Interviewer: The target is a polymerase beta nucleotidyltransferase domain-containing protein from Gammaproteobacteria.

Its sequence is: MNQKHTLNALKKLAESDASIEVVWLYGSRAKGTADADSDFDLAIAFQSLPENRASYFTEDLAFQWMEQVNVKISIVDINQIPIPLAYNIIEEGEIIMSANPLRIHSEQSRVWSLWEEYRYEYLKNRA

The starting minibinder is: SEEAEVAAFQRQGQEVMDLLRAHPNREGFAKLMRLRQIAEESPNPGLSQAFDELMLDVMDYLEQ

Computed backbone of the complex, before any changes:
């Protein structure tokens, strides 16, 4: 099954879940360096739910999707990952589903601001 | 010795850069964050300095 067919199936799964606002593909498949066995690395912006604090929530979701598409999937919450990874996703990721385009812009603005603070933190240690 | 510890840490930092250049996926970023934690928890001040240099290299790479 090729990547385009798999991405379309993942898009439909995301569209069927009202809690999902944006899905990014990142990693080797977004960069075009993947092989057939490479994971589908996904980052998700969830609707503003009070708390998704269960440590296994995204792991359970990835398992459910893997059962339906039969490829290895990883899912991260874009609001619960390290800043360098979030920056990589915003800058190099491919949006495969968006139910709220305004959320794309708000996540970009948030990550760019955090990135600037991050760089300042490490630059001042060099002074 | 503290100097030997720094050299070993720097070798792990190079492995992170190699991973990110080859496959910019969660594995490389997860290892980066583990090195940050090691540097923060260490009494050896050379580790925090080495991590700062690594993070700046990562940031420069990601901004290309």
């Amino acid at each position: 099954m090729n990547q385009k067919h798999t991405l379309n199936a993942l898009k439909k799964l995301a569209e069927s879940d009202a809690s999902i606002e944006v899905v990014w593909l990142y990693g080797s498949r977004a960069k075009g360096t993947a092989d057939a066995d490479s994971d589908f690395d996904l980052a998700i912006a969830f609707q503003s739910l009070p708390e998704n604090r269960a440590s296994y929530f995204t792991e359970d979701l990835a398992f459910q999707w893997m059962e339906q598409v039969n490829v290895k999937i990883s899912i991260v919450d874009i609001n619960q990952i390290p800043i360098p990874l979030a920056y990589n996703i915003i800058e190099e990721g491919e949006i495969i589903m968006s139910a709220n385009p305004l959320r794309i812009h708000s996540e970009q603005s948030r990550v760019w601001s955090l990135w600037e603070e991050y760089r300042y933190e490490y630059l001042k240690n060099r002074a | 010795s503290e100097e030997a510890e720094v050299a070993a840490f720097q070798r792990q930092g190079q492995e992170v850069m190699d991973l990110l250049r080859a496959h910019p996926n969660r594995e490389g970023f997860a290892k980066l964050m583990r090195l940050r934690q090691i540097a923060e928890e260490s009494p050896n001040p050379g580790l925090s300095q080495a991590f700062d240099e690594l993070m700046l290299d990562v940031m420069d790479y990601l901004e290309q």

Designer: All structures and binding outcomes here are computed predictions, not measurements.

Interviewer: What happens in the first trial, L62K?

Designer: The design is far less likely to bind, by the model. L62, on the binder's third helix, rests against the target's P84, Y87, N88 and W115. With lysine there is no reliable placement of the binder, probably because this largely nonpolar patch tolerates a charge poorly. Leucine stays.

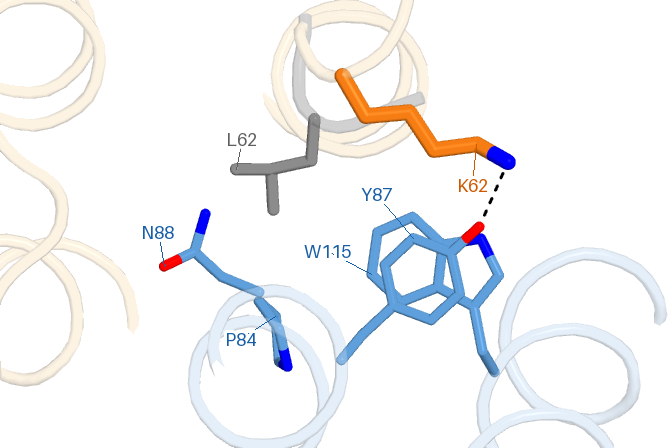
L62K beside target P84, Y87, N88 and W115, with the old side chain gray, the new one orange and target residues blue. In every panel, a dashed line is a polar contact in that particular model; only those that persist from model to model count as bonds in the text.

Interviewer: And M59I, on the same helix?

Designer: It ranks far higher and becomes the baseline, the design that mutations now build on and are compared with. Methionine touches target W115, Y118 and R119, while isoleucine trades Y118 for Y122. Elsewhere, binder E63 settles against target R119, and binder L32 leaves target P84. The stiffer, branched side chain may fit this target helix more snugly.

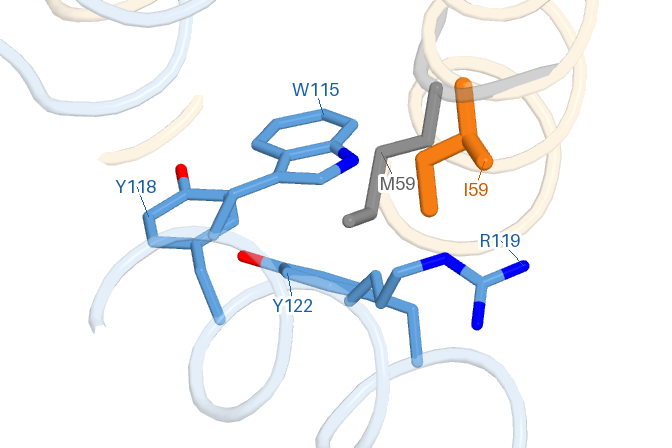
M59I with target W115, Y118, R119 and Y122.

Interviewer: What about N25T, in the binder's second helix?

Designer: That mutation is predicted to be deleterious, so it is not kept. Asparagine grazes target Y26 and D41, and threonine grazes only D41, while binder M55 gains contact with target W115. Such faint changes do not explain the drop.

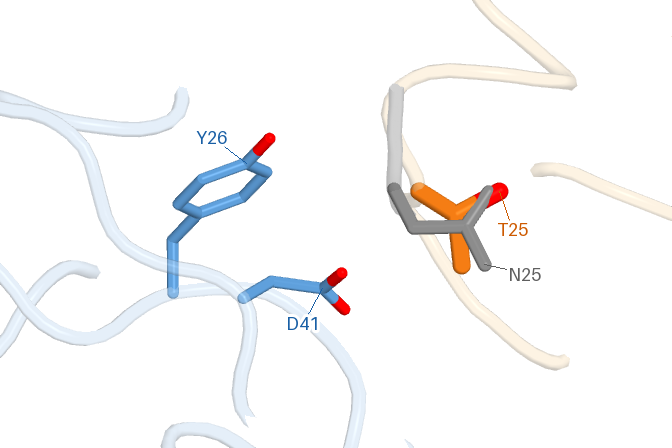
N25T with target Y26 and D41.

Interviewer: How does M55Y fare?

Designer: It ranks far lower. M55, on the binder's third helix, nestles among target P84, Y118 and Y122, and the tyrosine variant has no dependable bound structure. A rigid ring may be too bulky where flexible methionine fits.

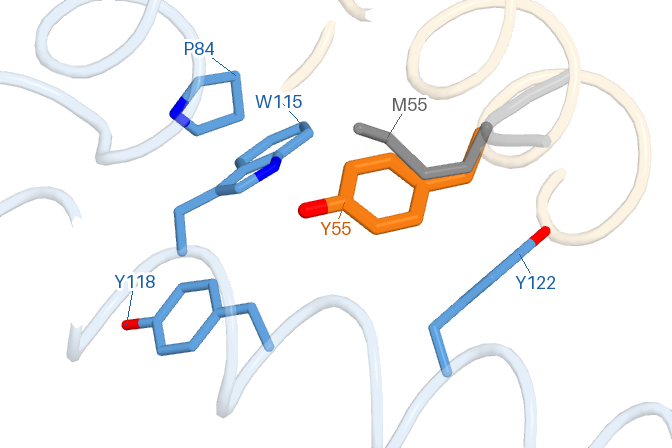
M55Y with target P84, W115, Y118 and Y122.

Interviewer: What does P24E do, in the loop before the second helix?

Designer: It is predicted to be beneficial and joins M59I in the baseline. Proline lies against target G27 and K31, whereas glutamate only brushes S28. However, binder H23 now meets target S28 and K31 and forms a backbone-to-backbone hydrogen bond with S28. Removing proline may free the loop to make that bond. This apparently outweighs the contacts that binder R26, Y61 and E63 lose with target V76, K31 and Y87, respectively.

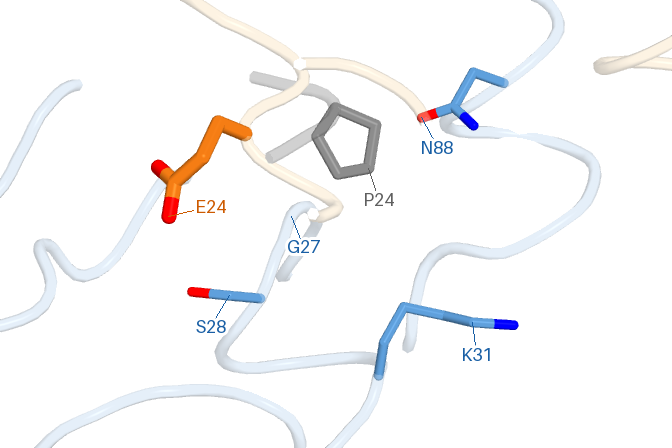
P24E with target G27, S28, K31 and N88.

Interviewer: And R26I, just inside the second helix?

Designer: By the model, binding becomes far less likely. Binder R26 forms salt bridges with target D39 and D41, hydrogen-bonds to S74, and leans on target Y26 and S74. Isoleucine retains only the tyrosine contact. Gains elsewhere, including a hydrogen bond from binder N25 to target N88, seem unable to replace a positive charge facing this acidic patch.

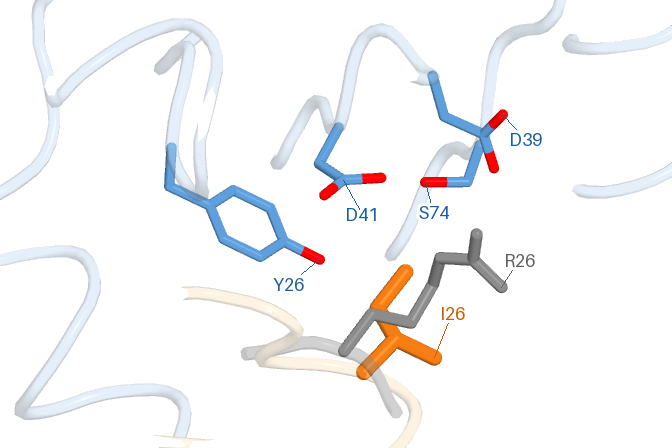
R26I with target Y26, D39, D41 and S74.

Interviewer: What about R36V, farther along that helix?

Designer: It is predicted to be neutral, and the baseline stands. This arginine only skims target Y118 and Y122, so there is probably little to lose. Valine makes no lasting contact, while binder I59 picks up target L123.

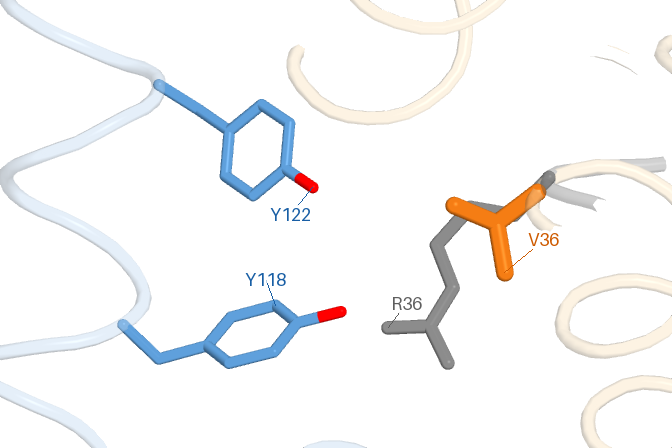
R36V with target Y118 and Y122.

Interviewer: Back in the loop, how does H23Y do?

Designer: It ranks about the same, so histidine stays. Both rings lie against target S28, K31 and T33, and the backbone hydrogen bond to S28 persists. Binder N25 adds a contact with target G27, to no evident advantage.

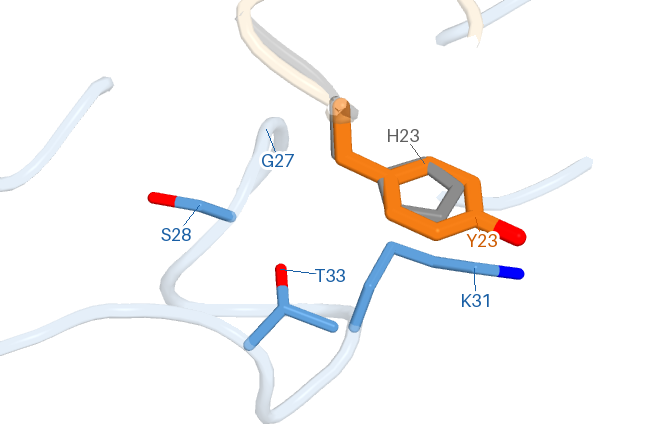
H23Y with target G27, S28, K31 and T33.

Interviewer: And H23D?

Designer: That is also predicted to be neutral and is not kept. Aspartate adds a salt bridge to target K31 and a hydrogen bond to T33, while binder N25 reaches target N88. Histidine, tyrosine and aspartate all share the backbone bond to target S28, suggesting that the backbone matters more here than the side chain.

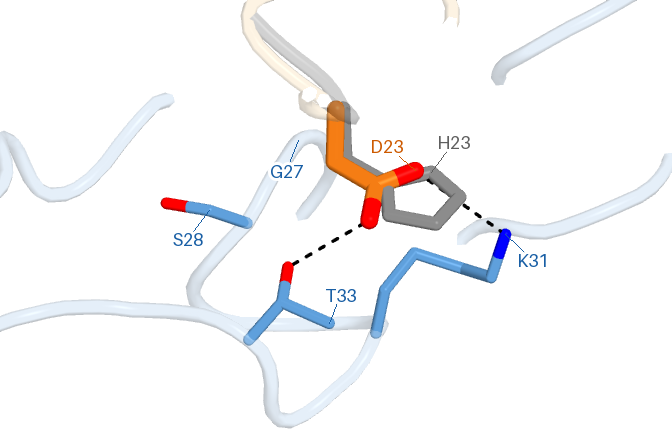
H23D with target G27, S28, K31 and T33.

Interviewer: What comes of L62V?

Designer: It ranks about level with the baseline, which keeps leucine. Valine holds on to target Y87 and W115 but loses P84 and N88, while binder I59 and E63 gain contacts with target L123 and W115, respectively. A smaller aliphatic group against the aromatic residues appears sufficient.

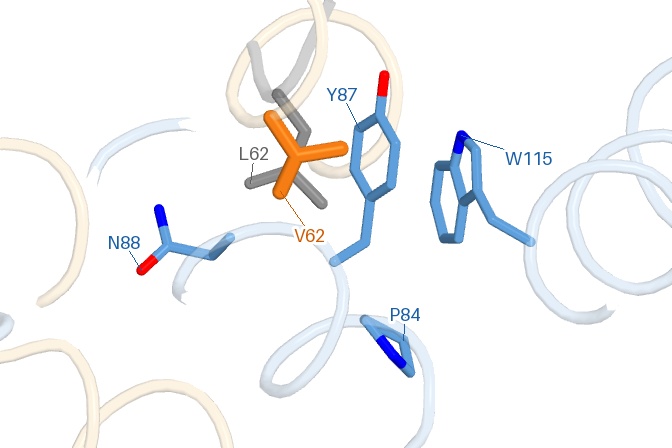
L62V with target P84, Y87, N88 and W115.

Interviewer: How about F29L, in the second helix?

Designer: This variant is less likely to bind, by the model. Phenylalanine spans target P84, L85 and N88, but leucine misses N88. Binder N25 shifts from target Y26 to N88, and binder M33 gains target P84. The ring probably covers this surface better than leucine can.

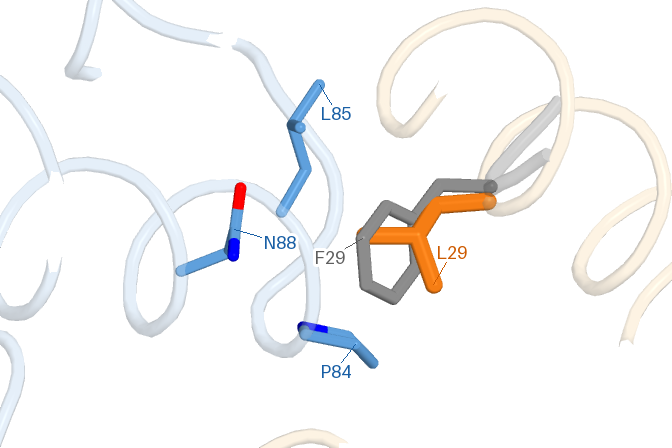
F29L with target P84, L85 and N88.

Interviewer: What happens with R26A?

Designer: It ranks lower. Alanine still touches target Y26 but gives up the salt bridges to D39 and D41 and the hydrogen bond to S74. That again points to arginine's polar interactions, though the contacts do not show why isoleucine costs more.

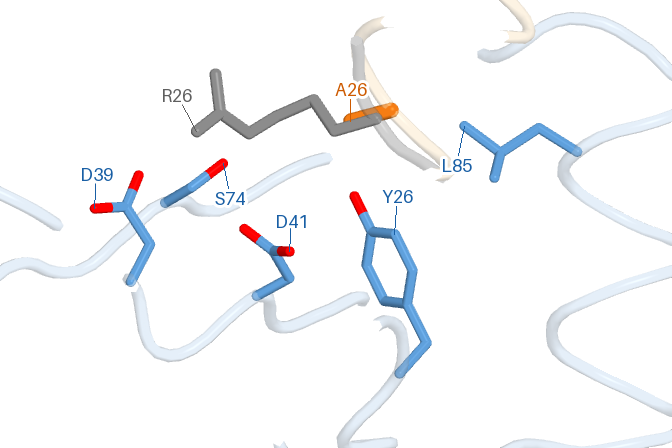
R26A with target Y26, D39, D41, S74 and L85.

Interviewer: And F51D, on the third helix?

Designer: It is predicted to be strongly deleterious. Phenylalanine sits against target Y122, which aspartate hardly reaches. A short, charged side chain is presumably a poor partner for that aromatic ring.

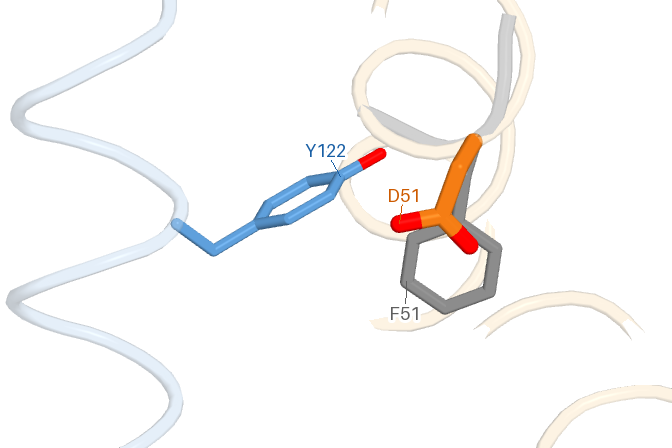
F51D with target Y122, the old binder laid onto the new pose.

Interviewer: What about D52M, next door?

Designer: The ranking is essentially unchanged, and aspartate stays. It touches target Y122, whereas methionine touches N125 instead. Neither contact seems decisive.

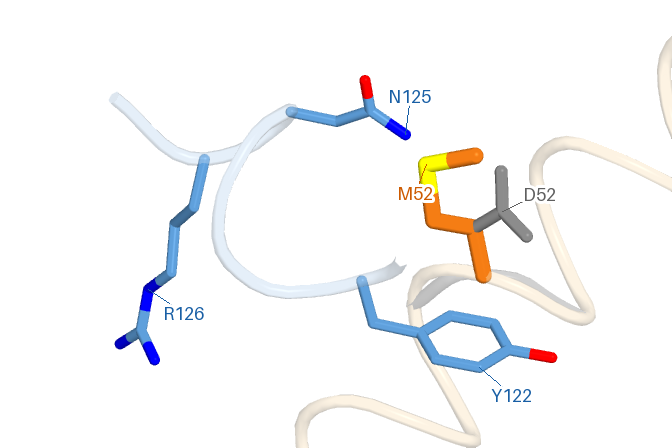
D52M with target Y122, N125 and R126.

Interviewer: How does L62Y turn out?

Designer: The model makes it far less likely to bind. Tyrosine hydrogen-bonds to target N88 but loses leucine's close fit against P84, Y87, N88 and W115. New contacts from binder N25 to target N88 and binder R26 to target D41 do not compensate. Taken with lysine and valine, this suggests a site suited to compact, nonpolar side chains.

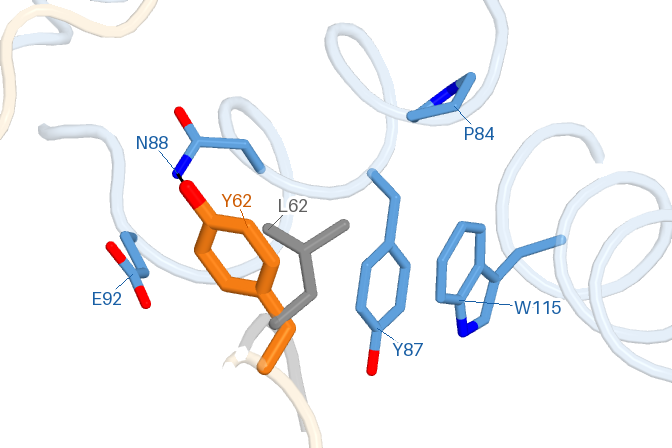
L62Y with target P84, Y87, N88, E92 and W115.

Interviewer: What does N25T do on the current baseline?

Designer: Here it ranks higher and is carried forward. Threonine keeps asparagine's contact with target Y26 but loses its hydrogen bond to the backbone of target G27. Meanwhile, binder R26 settles against target D41, and binder I59 against target L123. The only sequence difference from the earlier N25T trial is P24E, so the altered loop may change how threonine fits.

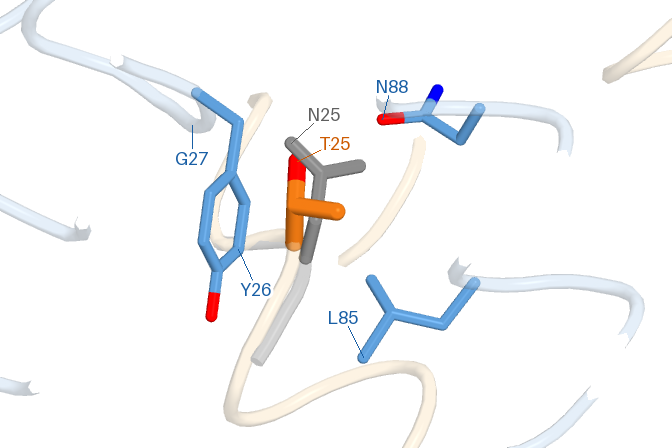
N25T with target Y26, G27, L85 and N88.

Interviewer: And E63Y, near the end of the third helix?

Designer: It is predicted to be deleterious. Glutamate hydrogen-bonds to target W115 and forms a salt bridge with R119. Tyrosine touches target Y87, W115 and R119 and hydrogen-bonds to both W115 and R119, but the salt bridge goes, and binder I59 loses target L123. The charge pairing may be worth more than the added surface.

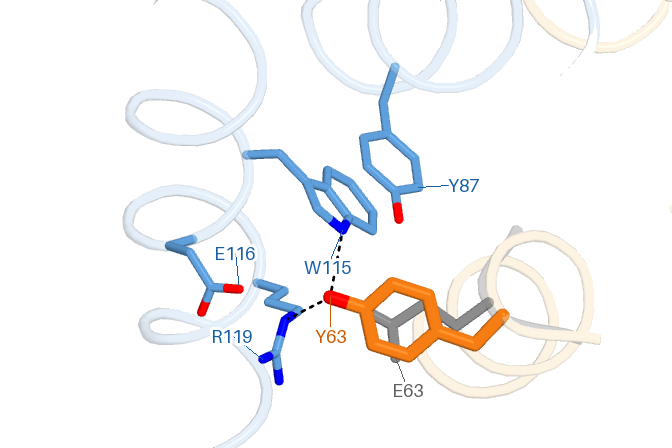
E63Y with target Y87, W115, E116 and R119.

Interviewer: Which design is best overall?

Designer: The one carrying P24E, N25T and M59I, which ranks far higher than the start and has a confidently predicted interface.

Its sequence is: SEEAEVAAFQRQGQEVMDLLRAHETREGFAKLMRLRQIAEESPNPGLSQAFDELMLDVIDYLEQ

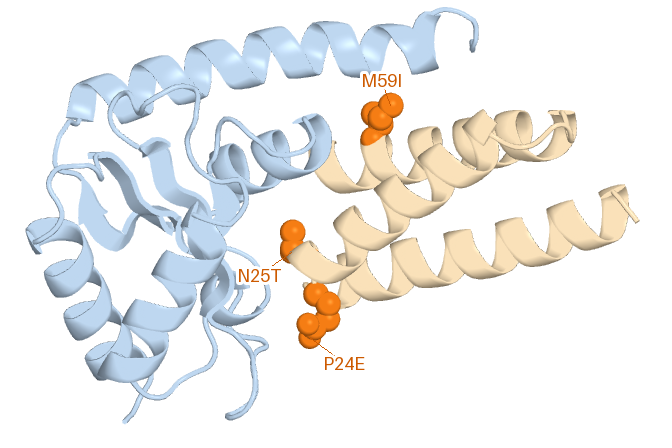
The whole final complex, with the target pale blue, the binder pale orange and side chains that differ from the start as orange spheres.

Interviewer: What does this target want from a binder?

Designer: The predictions favor a nonpolar core with charged partners on either side. In the core, they favor isoleucine at binder position 59 against target W115, R119, Y122 and L123, flexible methionine at 55, and leucine or valine at 62. Phenylalanine suits position 29, over target P84, L85 and N88, and position 51, against target Y122.

Flanking that core, binder R26 pairs with target D39 and D41, and binder E63 with target R119. The loop does best with its backbone bonded to target S28, as it is with glutamate at 24, and threonine at 25 is favored only in that setting. Binder positions 23, 36 and 52 tolerate the substitutions tried.

The predictions argue against lysine at 62, aspartate at 51, tyrosine at 55 or 62, shrinking position 29 to leucine, and giving up the salt bridges at 26 or 63.